The starting design was a 119-residue nanobody modelled against a Rieske domain-containing protein from Deinococcus.

Target sequence: MNETNTNRRHFLKLTAATGAAVGLASTVGRAGAQAAASPAKPGDLLIYQDGAKKGQPVKLADLKVGVAVWAAVADPATKQPRDAAKGGVVIVKLASGKVKASSKPNALGDVVAYSALCTHQGCPTKEIGSLGQGKGNIICTCHGSIFDPGDNAKVLGGPAPRRLAALPLKKDDSGQLVAKAAFTGKVGS

Starting nanobody: QVQLVESGGGLVQAGGSLRLSCAASGIISSVTQMGWYRQAPGKERELVAGIFLKGGSTYYADSVKGRFTISRDNAKNTVYLQMNSLKPEDTAVYYCAALDLGSGIYFYWGQGTQVTVSS

Predicted starting complex, target first:
């Protein structure tokens, strides 16, 4: 096998794949995993990251209004979390009628999910505040960013420069929450 | 138990400058950041600029970067907003804010100062 000829043919395939990056988009991206910044896939399970149910799939029926759940995004076949470096999601069930139009495309009824990585510097956004202007909102306790879970995680205050990326939700036949699509935008800082 | 008093607002022509001041008093030992937010009629309050009291790093809304500068007197509990190259769309009530990161997240707000930029 001629190294130069292999390199030209492989280079031409990469050049054509650059023009047809569509055909190889799944793999040759490109440091593309970082450029894509959205490793969640449709059908991925949401798995509790803490609490008494850690490691179990999140079920729609187990969610309580106003009680945040911090979940990993996991391979549906193995139920093993994908690389936790992306921080997972915060899942919030809102009171009836509190999901605004901006959130409805990504919601499952009254349930929404957002990246648990703050857009300021990547600190955890995994909880709902109980005091002050953080009450009822997703909070980042590192620097005090506040996000409105009913309005597509819009920033209400603090240094975060962007809303949290939403994870579009659906449920499977067993009532488990799953990703309907990839994150709607850039995750983290 | 944090009081914030803004000053320095007024009427200015487009392209002009204003400097806002915010003096903080009261129980401020847990305040970690101070900043400026603004609200135009019929619009939601939005971030303008903020500064961390430890270390002094700053952050800005994209709409004001390069035109506005937040600063702080190290010896005083006062922050300043230098507003240059003002535009009519900068017309708003400007609120000083102080952020307390205690057991919850709590913002203290001043009463606001009007900035009007005429074309």
């Amino acid at each position: 096998m001629n190294e130069t000829n292999t390199n030209r043919r492989h280079f031409l395939k990469l050049t054509a794949a650059t023009g047809a990056a569509v055909g190889l988009a799944s793999t040759v991206g490109r440091a593309g995993a970082q450029a894509a910044a959205s490793p969640a896939k449709p059908g991925d399970l949401l798995i509790y990251q803490d609490g008494a149910k850690k490691g179990q799939p999140v079920k729609l029926a187990d969610l309580k209004v106003g009680v945040a759940v911090w979940a990993a995004v996991a391979d549906p076949a193995t139920k093993q979390p994908r690389d936790a470096a992306k921080g997972g999601v915060v899942i919030v069930k809102l009171a009836s009628g509190k999901v605004k139009a901006s959130s409805k495309p990504n919601a499952l009824g009254d349930v929404v999910a957002y990246s648990a990585l703050c857009t300021h510097q990547g600190c955890p956004t995994k909880e709902i505040g109980s005091l002050g202007q953080g009450k009822g909102n997703i909070i980042c306790t590192c620097h005090g960013s506040i996000f409105d879970p009913g309005d597509n995680a819009k920033v209400l205050g603090g240094p975060a420069p962007r809303r949290l990326a939403a994870l579009p939700l659906k449920k499977d036949d067993s009532g488990q929450l799953v990703a309907k699509a990839a994150f709607t935008g850039k995750v983290g800082s | 138990q944090v009081q914030l008093v803004e000053s320095g607002g007024g009427l200015v022509q487009a392209g002009g400058s204003l400097r806002l001041s915010c003096a903080a008093s009261g129980i401020i030992s847990s305040v970690t950041q101070m900043g400026w937010y603004r609200q135009a009629p019929g619009k939601e309050r939005e971030l303008v600029a903020g500064i961390f009291l430890k270390g002094g790093s700053t952050y800005y809304a994209d709409s004001v970067k390069g035109r506005f500068t937040i600063s702080r007197d190290n010896a005083k509990n006062t922050v300043y907003l230098q507003m240059n190259s003002l535009k009519p769309e900068d017309t708003a009530v400007y609120y000083c804010a102080a952020l307390d990161l205690g057991s919850g997240i709590y913002f203290y707000w001043g009463q606001g100062t009007q900035v009007t930029v005429s074309s």

Residues are numbered sequentially along each chain, not by an antibody scheme. All structures and binding changes described here came from computation, with nothing measured at the bench.

The nanobody sat mainly against target loops. In its CDR3, L99 and L101 touched the target's G144 and H143, while I105, Y106 and F107 reached the stretch from G132 to G134 and the nearby I139, I146 and G157. Q33 in CDR1 hydrogen-bonded to the target's H143 backbone, and F52 and Y59 in CDR2 lay around its P159. From the framework, Y37 hydrogen-bonded to the target's G158 backbone, and E44 formed a salt bridge with its K154. Each trial edited the best nanobody so far, called the parent sequence.

## Trial 1: S103T+F107L

In CDR3, S103 grazed the target's L131, and F107 rested against Q133, I146 and G157. With both replaced, predicted affinity increased, and the pair was carried forward. T103 still only brushed L131, while L107 kept the Q133 contact alone. Leucine may have fitted more easily than a ring, but the contacts did not explain the gain, and neither edit could be credited separately.

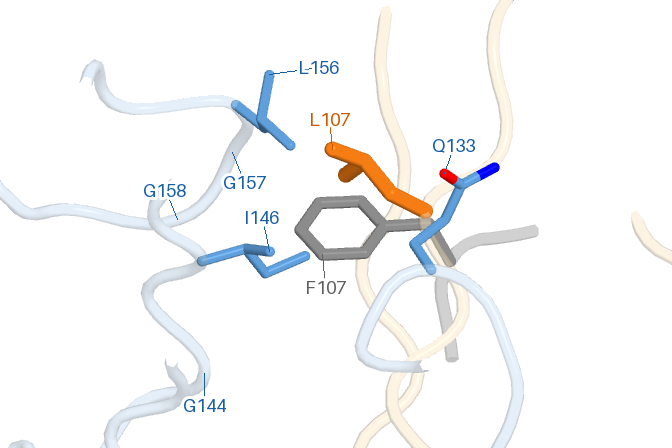
F107L near the target's Q133, I146 and G157, with the old side chain in gray, the new one in orange and target residues in blue. Only one of the repeated predictions is pictured each time, with dashes for its possible hydrogen bonds; only those that persist from model to model count as bonds in the text.

## Trial 2: G104K+L107M

The binder's G104 lay at the edge of the target's L131, and L107 leaned on Q133. The modelled interaction got weaker, so the parent sequence stayed. K104 formed a salt bridge with the target's E127, and M107 still met Q133. Exposed salt bridges often contribute little, and losing glycine may have strained CDR3, though methionine could also have been responsible.

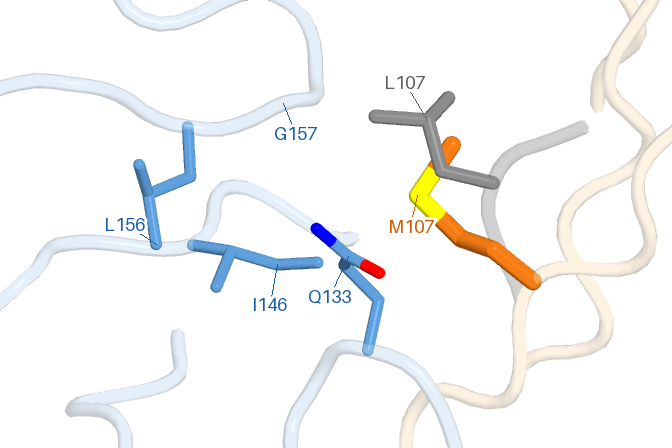
L107M beside the target's Q133, I146, L156 and G157.

## Trial 3: I105N+L107I

I105 made a backbone-to-backbone hydrogen bond with the target's Q133 and nestled against I139, G144 and I146, while L107 touched Q133. Predicted affinity decreased sharply, and both edits were dropped. The variant could not be placed reliably on the target. A small polar amide would suit that hydrophobic patch poorly, although the branching of I107 may have contributed.

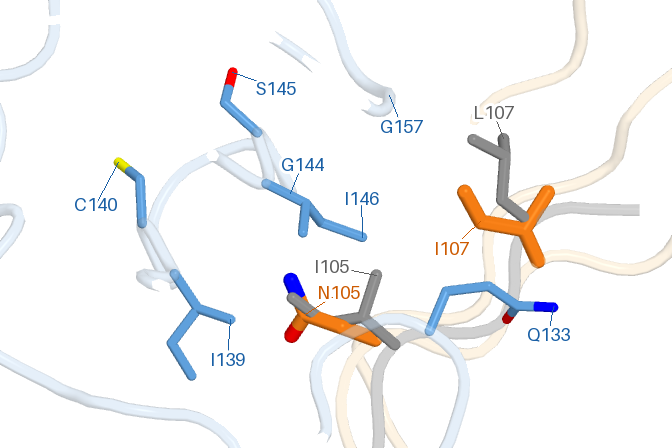
I105N+L107I among the target's Q133, I139, G144 and I146.

## Trial 4: F52H

F52 in CDR2 lay against the target's H143 and P159. Histidine made the modelled interaction far weaker and was not kept. No dependable binding arrangement emerged, suggesting that a smaller, more polar ring could not replace phenylalanine's hydrophobic face.

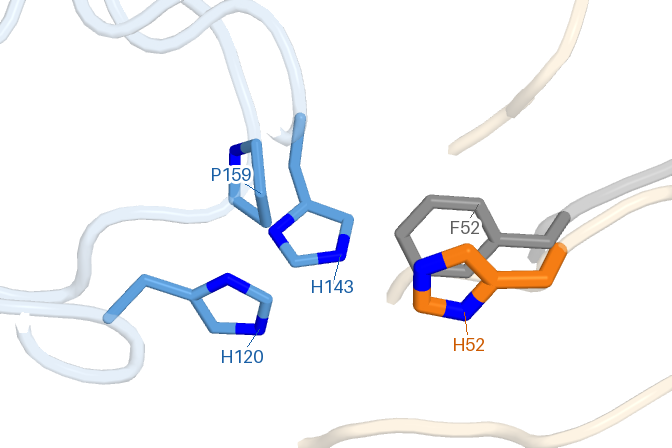
F52H near the target's H120, H143 and P159.

## Trial 5: T103A+L107S

T103 skimmed the target's L131, and L107 contacted Q133. Predicted affinity was essentially unchanged, and the parent sequence was retained. A103 and S107 touched those same partners only lightly. Elsewhere, the binder's Y37 lost its hydrogen bond to G158 and L99 left G144, but E44 moved away from the like-charged D151. These changes may have offset one another, and neither original side chain appeared essential.

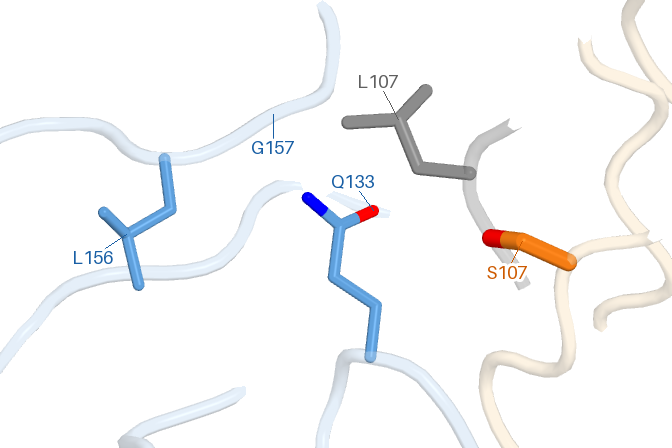
L107S next to the target's Q133, L156 and G157.

## Trial 6: L101F

L101 in CDR3 touched the target's H143 and G144. The modelled interaction got much stronger, and this variant became the parent sequence. F101 kept those partners and extended over T141 and C142, while the binder's L47 gained contact with P161 and Y37 drew away from G157. The broad, flat ring probably covered this target loop more completely than leucine had.

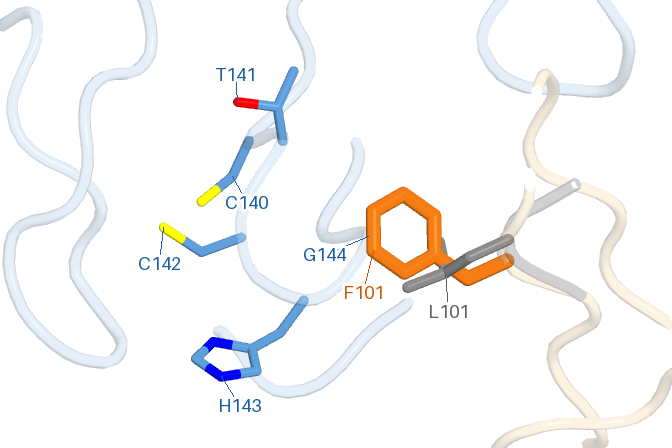
L101F alongside target residues C140 to G144.

## Trial 7: Q33N+Y106K

Q33 hydrogen-bonded to the backbone of the target's H143, and Y106 lay over G132. A large decrease in predicted affinity followed, and the pair was discarded. The model offered no trustworthy placement. Asparagine may have been too short to reach the backbone, and lysine lacked tyrosine's flat face, so either edit could have been responsible.

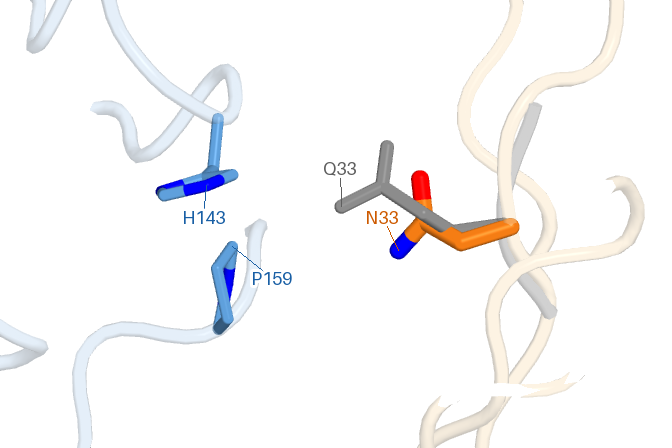
Q33N near the target's H143 and P159, with the variant overlaid on the earlier design's pose.

## Trial 8: Y106A

This edit removed the CDR3 ring that covered the target's G132. The modelled interaction became much weaker, leaving the parent sequence in place. The binder's position was again uncertain. Because glycine leaves its backbone accessible, a ring can lie closely against it, and alanine probably supplied too little surface. Losing this ring could also have accounted for trial 7.

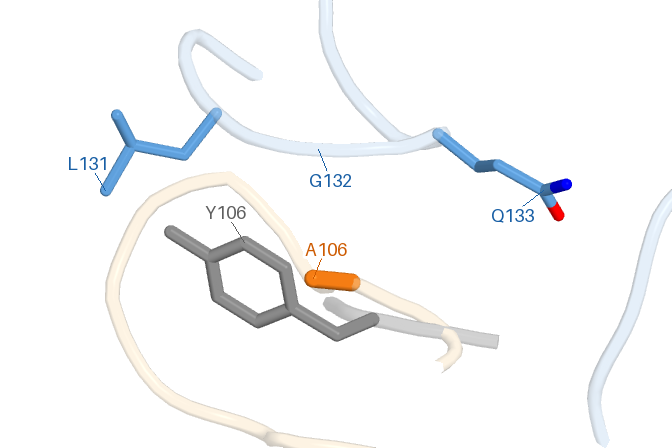
Y106A beside the target's L131, G132 and Q133.

## Trial 9: F52N

In the current parent sequence, F52 rested on the target's H143. Predicted affinity decreased steeply with asparagine, which was rejected. N52 had no lasting contact with the target, probably being too short and polar to cover the histidine.

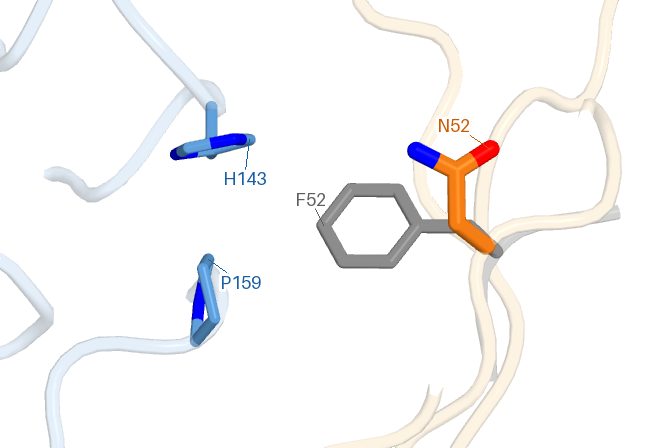
F52N near the target's H143 and P159.

## Trial 10: Y59M

Y59 in CDR2 sat against the target's P159. The edit gave a far weaker modelled interaction and was set aside. M59 still touched P159, although the binder's L107 lost a contact it had by then made with I146. Aromatic rings pair well with proline, and a flexible chain may have been a poor substitute.

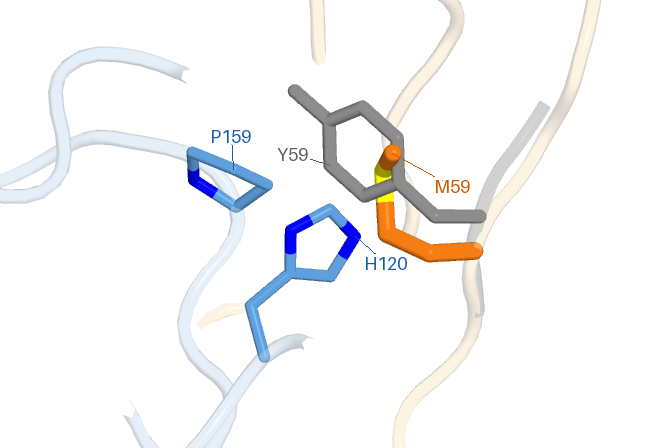
Y59M next to the target's H120 and P159.

## Trial 11: I105Y

I105 occupied the patch formed by the target's I139, G144 and I146, with its backbone bonded to Q133. Predicted affinity held about level, so isoleucine stayed. Y105 preserved those interactions, reached G134 and hydrogen-bonded to the C140 backbone. The site evidently had room for a ring, but the cost of burying a hydroxyl may have cancelled the additions.

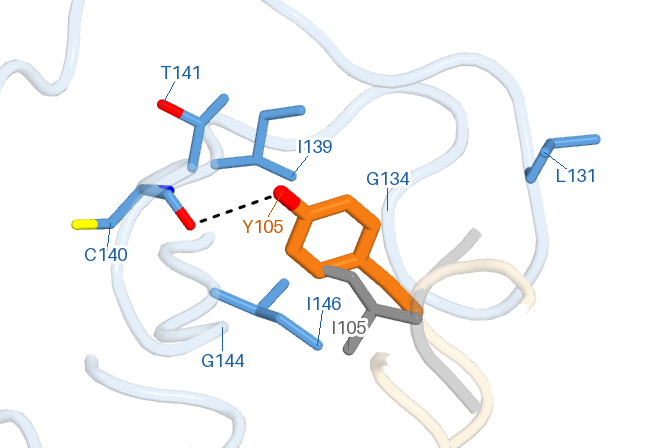
I105Y among the target's G134, I139, C140, G144 and I146.

## Trial 12: V31I

V31 in CDR1 had no persistent partner on the target. With isoleucine, the modelled interaction got stronger, and the edit joined the parent sequence. I31 also stayed clear of the target, so contacts did not explain the result. The extra carbon might have steadied the nanobody's own loops.

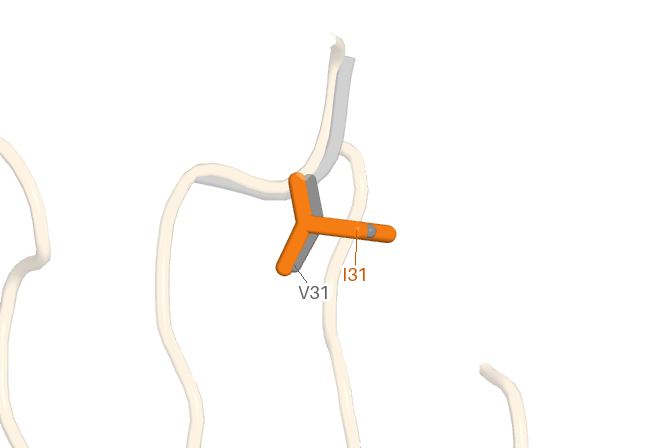
V31I, with no target residue close enough to be drawn.

## Trial 13: Y59R

Here arginine replaced the CDR2 tyrosine lying on the target's P159. Predicted affinity decreased greatly, and the edit was abandoned. R59 touched H120 and P159 and hydrogen-bonded to the P159 backbone. The binder's F52 also gained H120 and P159, but L47 lost P161 and L107 lost I146. As with methionine, a flexible chain seemed unable to replace the ring, even with added contacts.

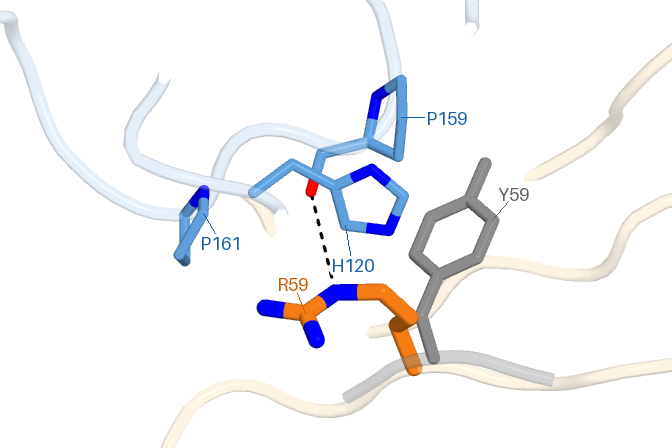
Y59R near the target's H120, P159 and P161.

## Trial 14: T32N

T32 in CDR1 did not consistently touch the target. The modelled interaction stayed much the same, and threonine was kept. N32 likewise found no partner, so this exchange of small polar residues probably left the interface undisturbed.

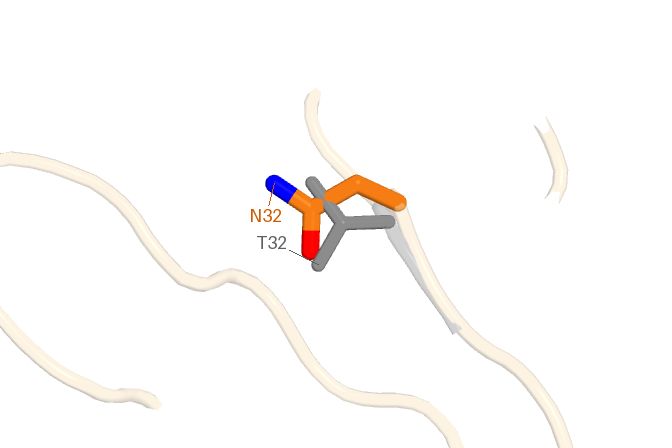
T32N, with no target residue near enough to show.

## Trial 15: L99K

L99 in CDR3 pressed against the target's G144. Lysine brought a large decrease in predicted affinity and was not adopted. The complex could not be modelled with confidence. The likely problem was a charge forced into a close, nonpolar contact without an acidic partner.

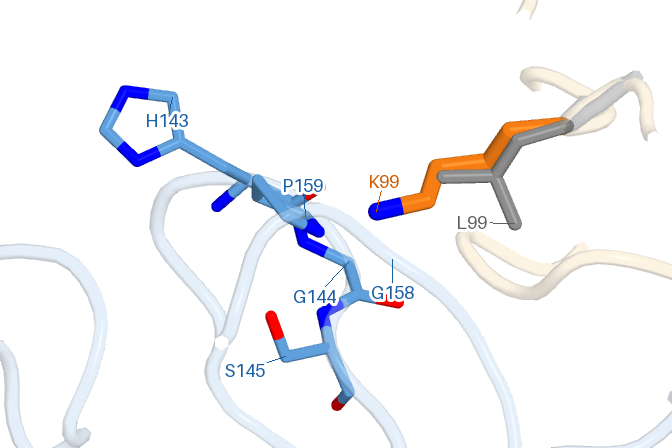
L99K near the target's H143, G144 and S145, with the variant overlaid on the earlier design's pose.

## Trial 16: D100I

D100 in CDR3 made no regular contact with the target. Predicted affinity showed no real change, so the parent sequence stood. I100 remained out of contact too, while the binder's T103 settled against L131 and L99 slipped off G144. Position 100 probably faced away from the interface, where its chemistry mattered little.

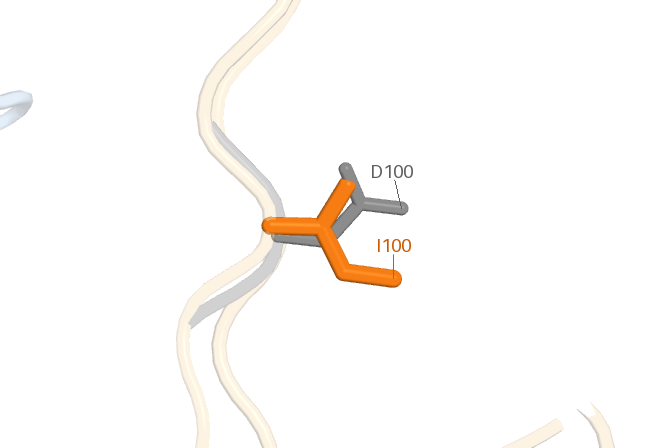
D100I, with no target residue within drawing range.

## Trial 17: F52V

Valine replaced the CDR2 ring resting on the target's H143. The modelled interaction got far weaker, and phenylalanine was retained. V52 did not hold any target contact. The binder's I105 gained a backbone hydrogen bond with G134 and E44 moved away from D151, but neither compensated. Hydrophobicity without reach was apparently insufficient.

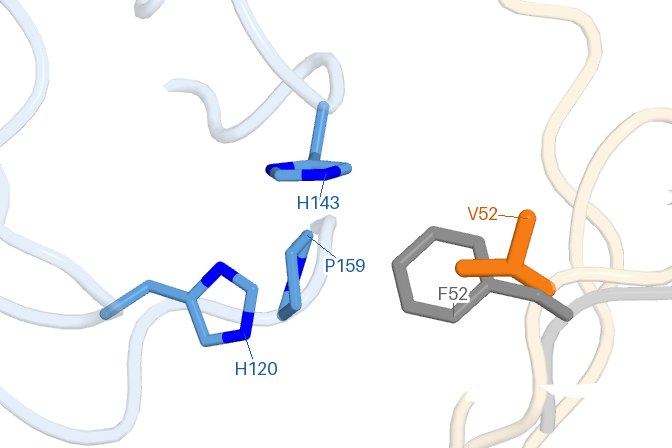
F52V near the target's H120, H143 and P159.

## Trial 18: F52L+Y106F

F52 contacted the target's H143, and Y106 covered G132. Together the edits decreased predicted affinity, and neither was carried forward. L52 still reached H143, F106 touched L131 and G132, and the binder's I105 gained a backbone hydrogen bond with L131. The loss was milder than with the other position 52 variants, perhaps because leucine preserved some nonpolar contact. The missing ring at 52 and the missing hydroxyl at 106 could not be assessed separately.

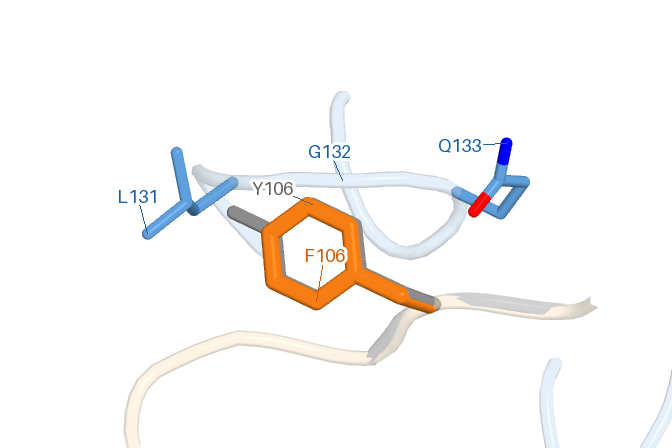
Y106F beside the target's L131, G132 and Q133.

## The final design and its interface

The best design was the trial 12 variant, carrying V31I+L101F+S103T+F107L. Its predicted affinity was much higher than the starting design's, and its interface was modelled with confidence.

Final nanobody: QVQLVESGGGLVQAGGSLRLSCAASGIISSITQMGWYRQAPGKERELVAGIFLKGGSTYYADSVKGRFTISRDNAKNTVYLQMNSLKPEDTAVYYCAALDFGTGIYLYWGQGTQVTVSS

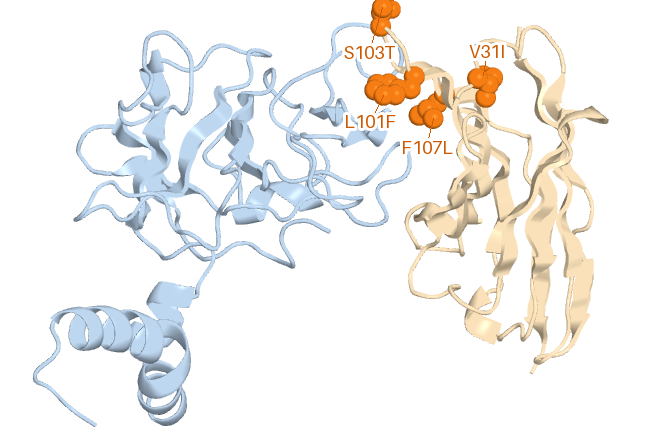
The whole final complex, with the target in pale blue, the binder in pale orange and side chains that differ from the start as orange spheres.

The predictions favored aromatic side chains against this target's loops: the binder's F101 across T141 to G144, F52 on H143, Y59 on P159 and Y106 over G132. They also favored nonpolar leucine at 99 and a sizeable, largely hydrophobic residue at 105, either isoleucine or tyrosine, against the target's I139, G144 and I146.

Around this core, the binder's Q33 and Y37 hydrogen-bonded to the target backbone, L47 met P159 and P161, and E44 paired with R163, although none was tested alone. Isoleucine was preferred to valine at 31 for reasons that remained unclear, and positions 32, 100, 103 and 107 tolerated some change.

The predictions argued against shrinking the rings at 52 and 106, putting a flexible chain at 59, adding charge at 99 and, less certainly, placing a small polar residue at 105. New salt bridges and hydrogen bonds did not by themselves increase predicted affinity, and the largest gain came from covering more of a target loop with a ring.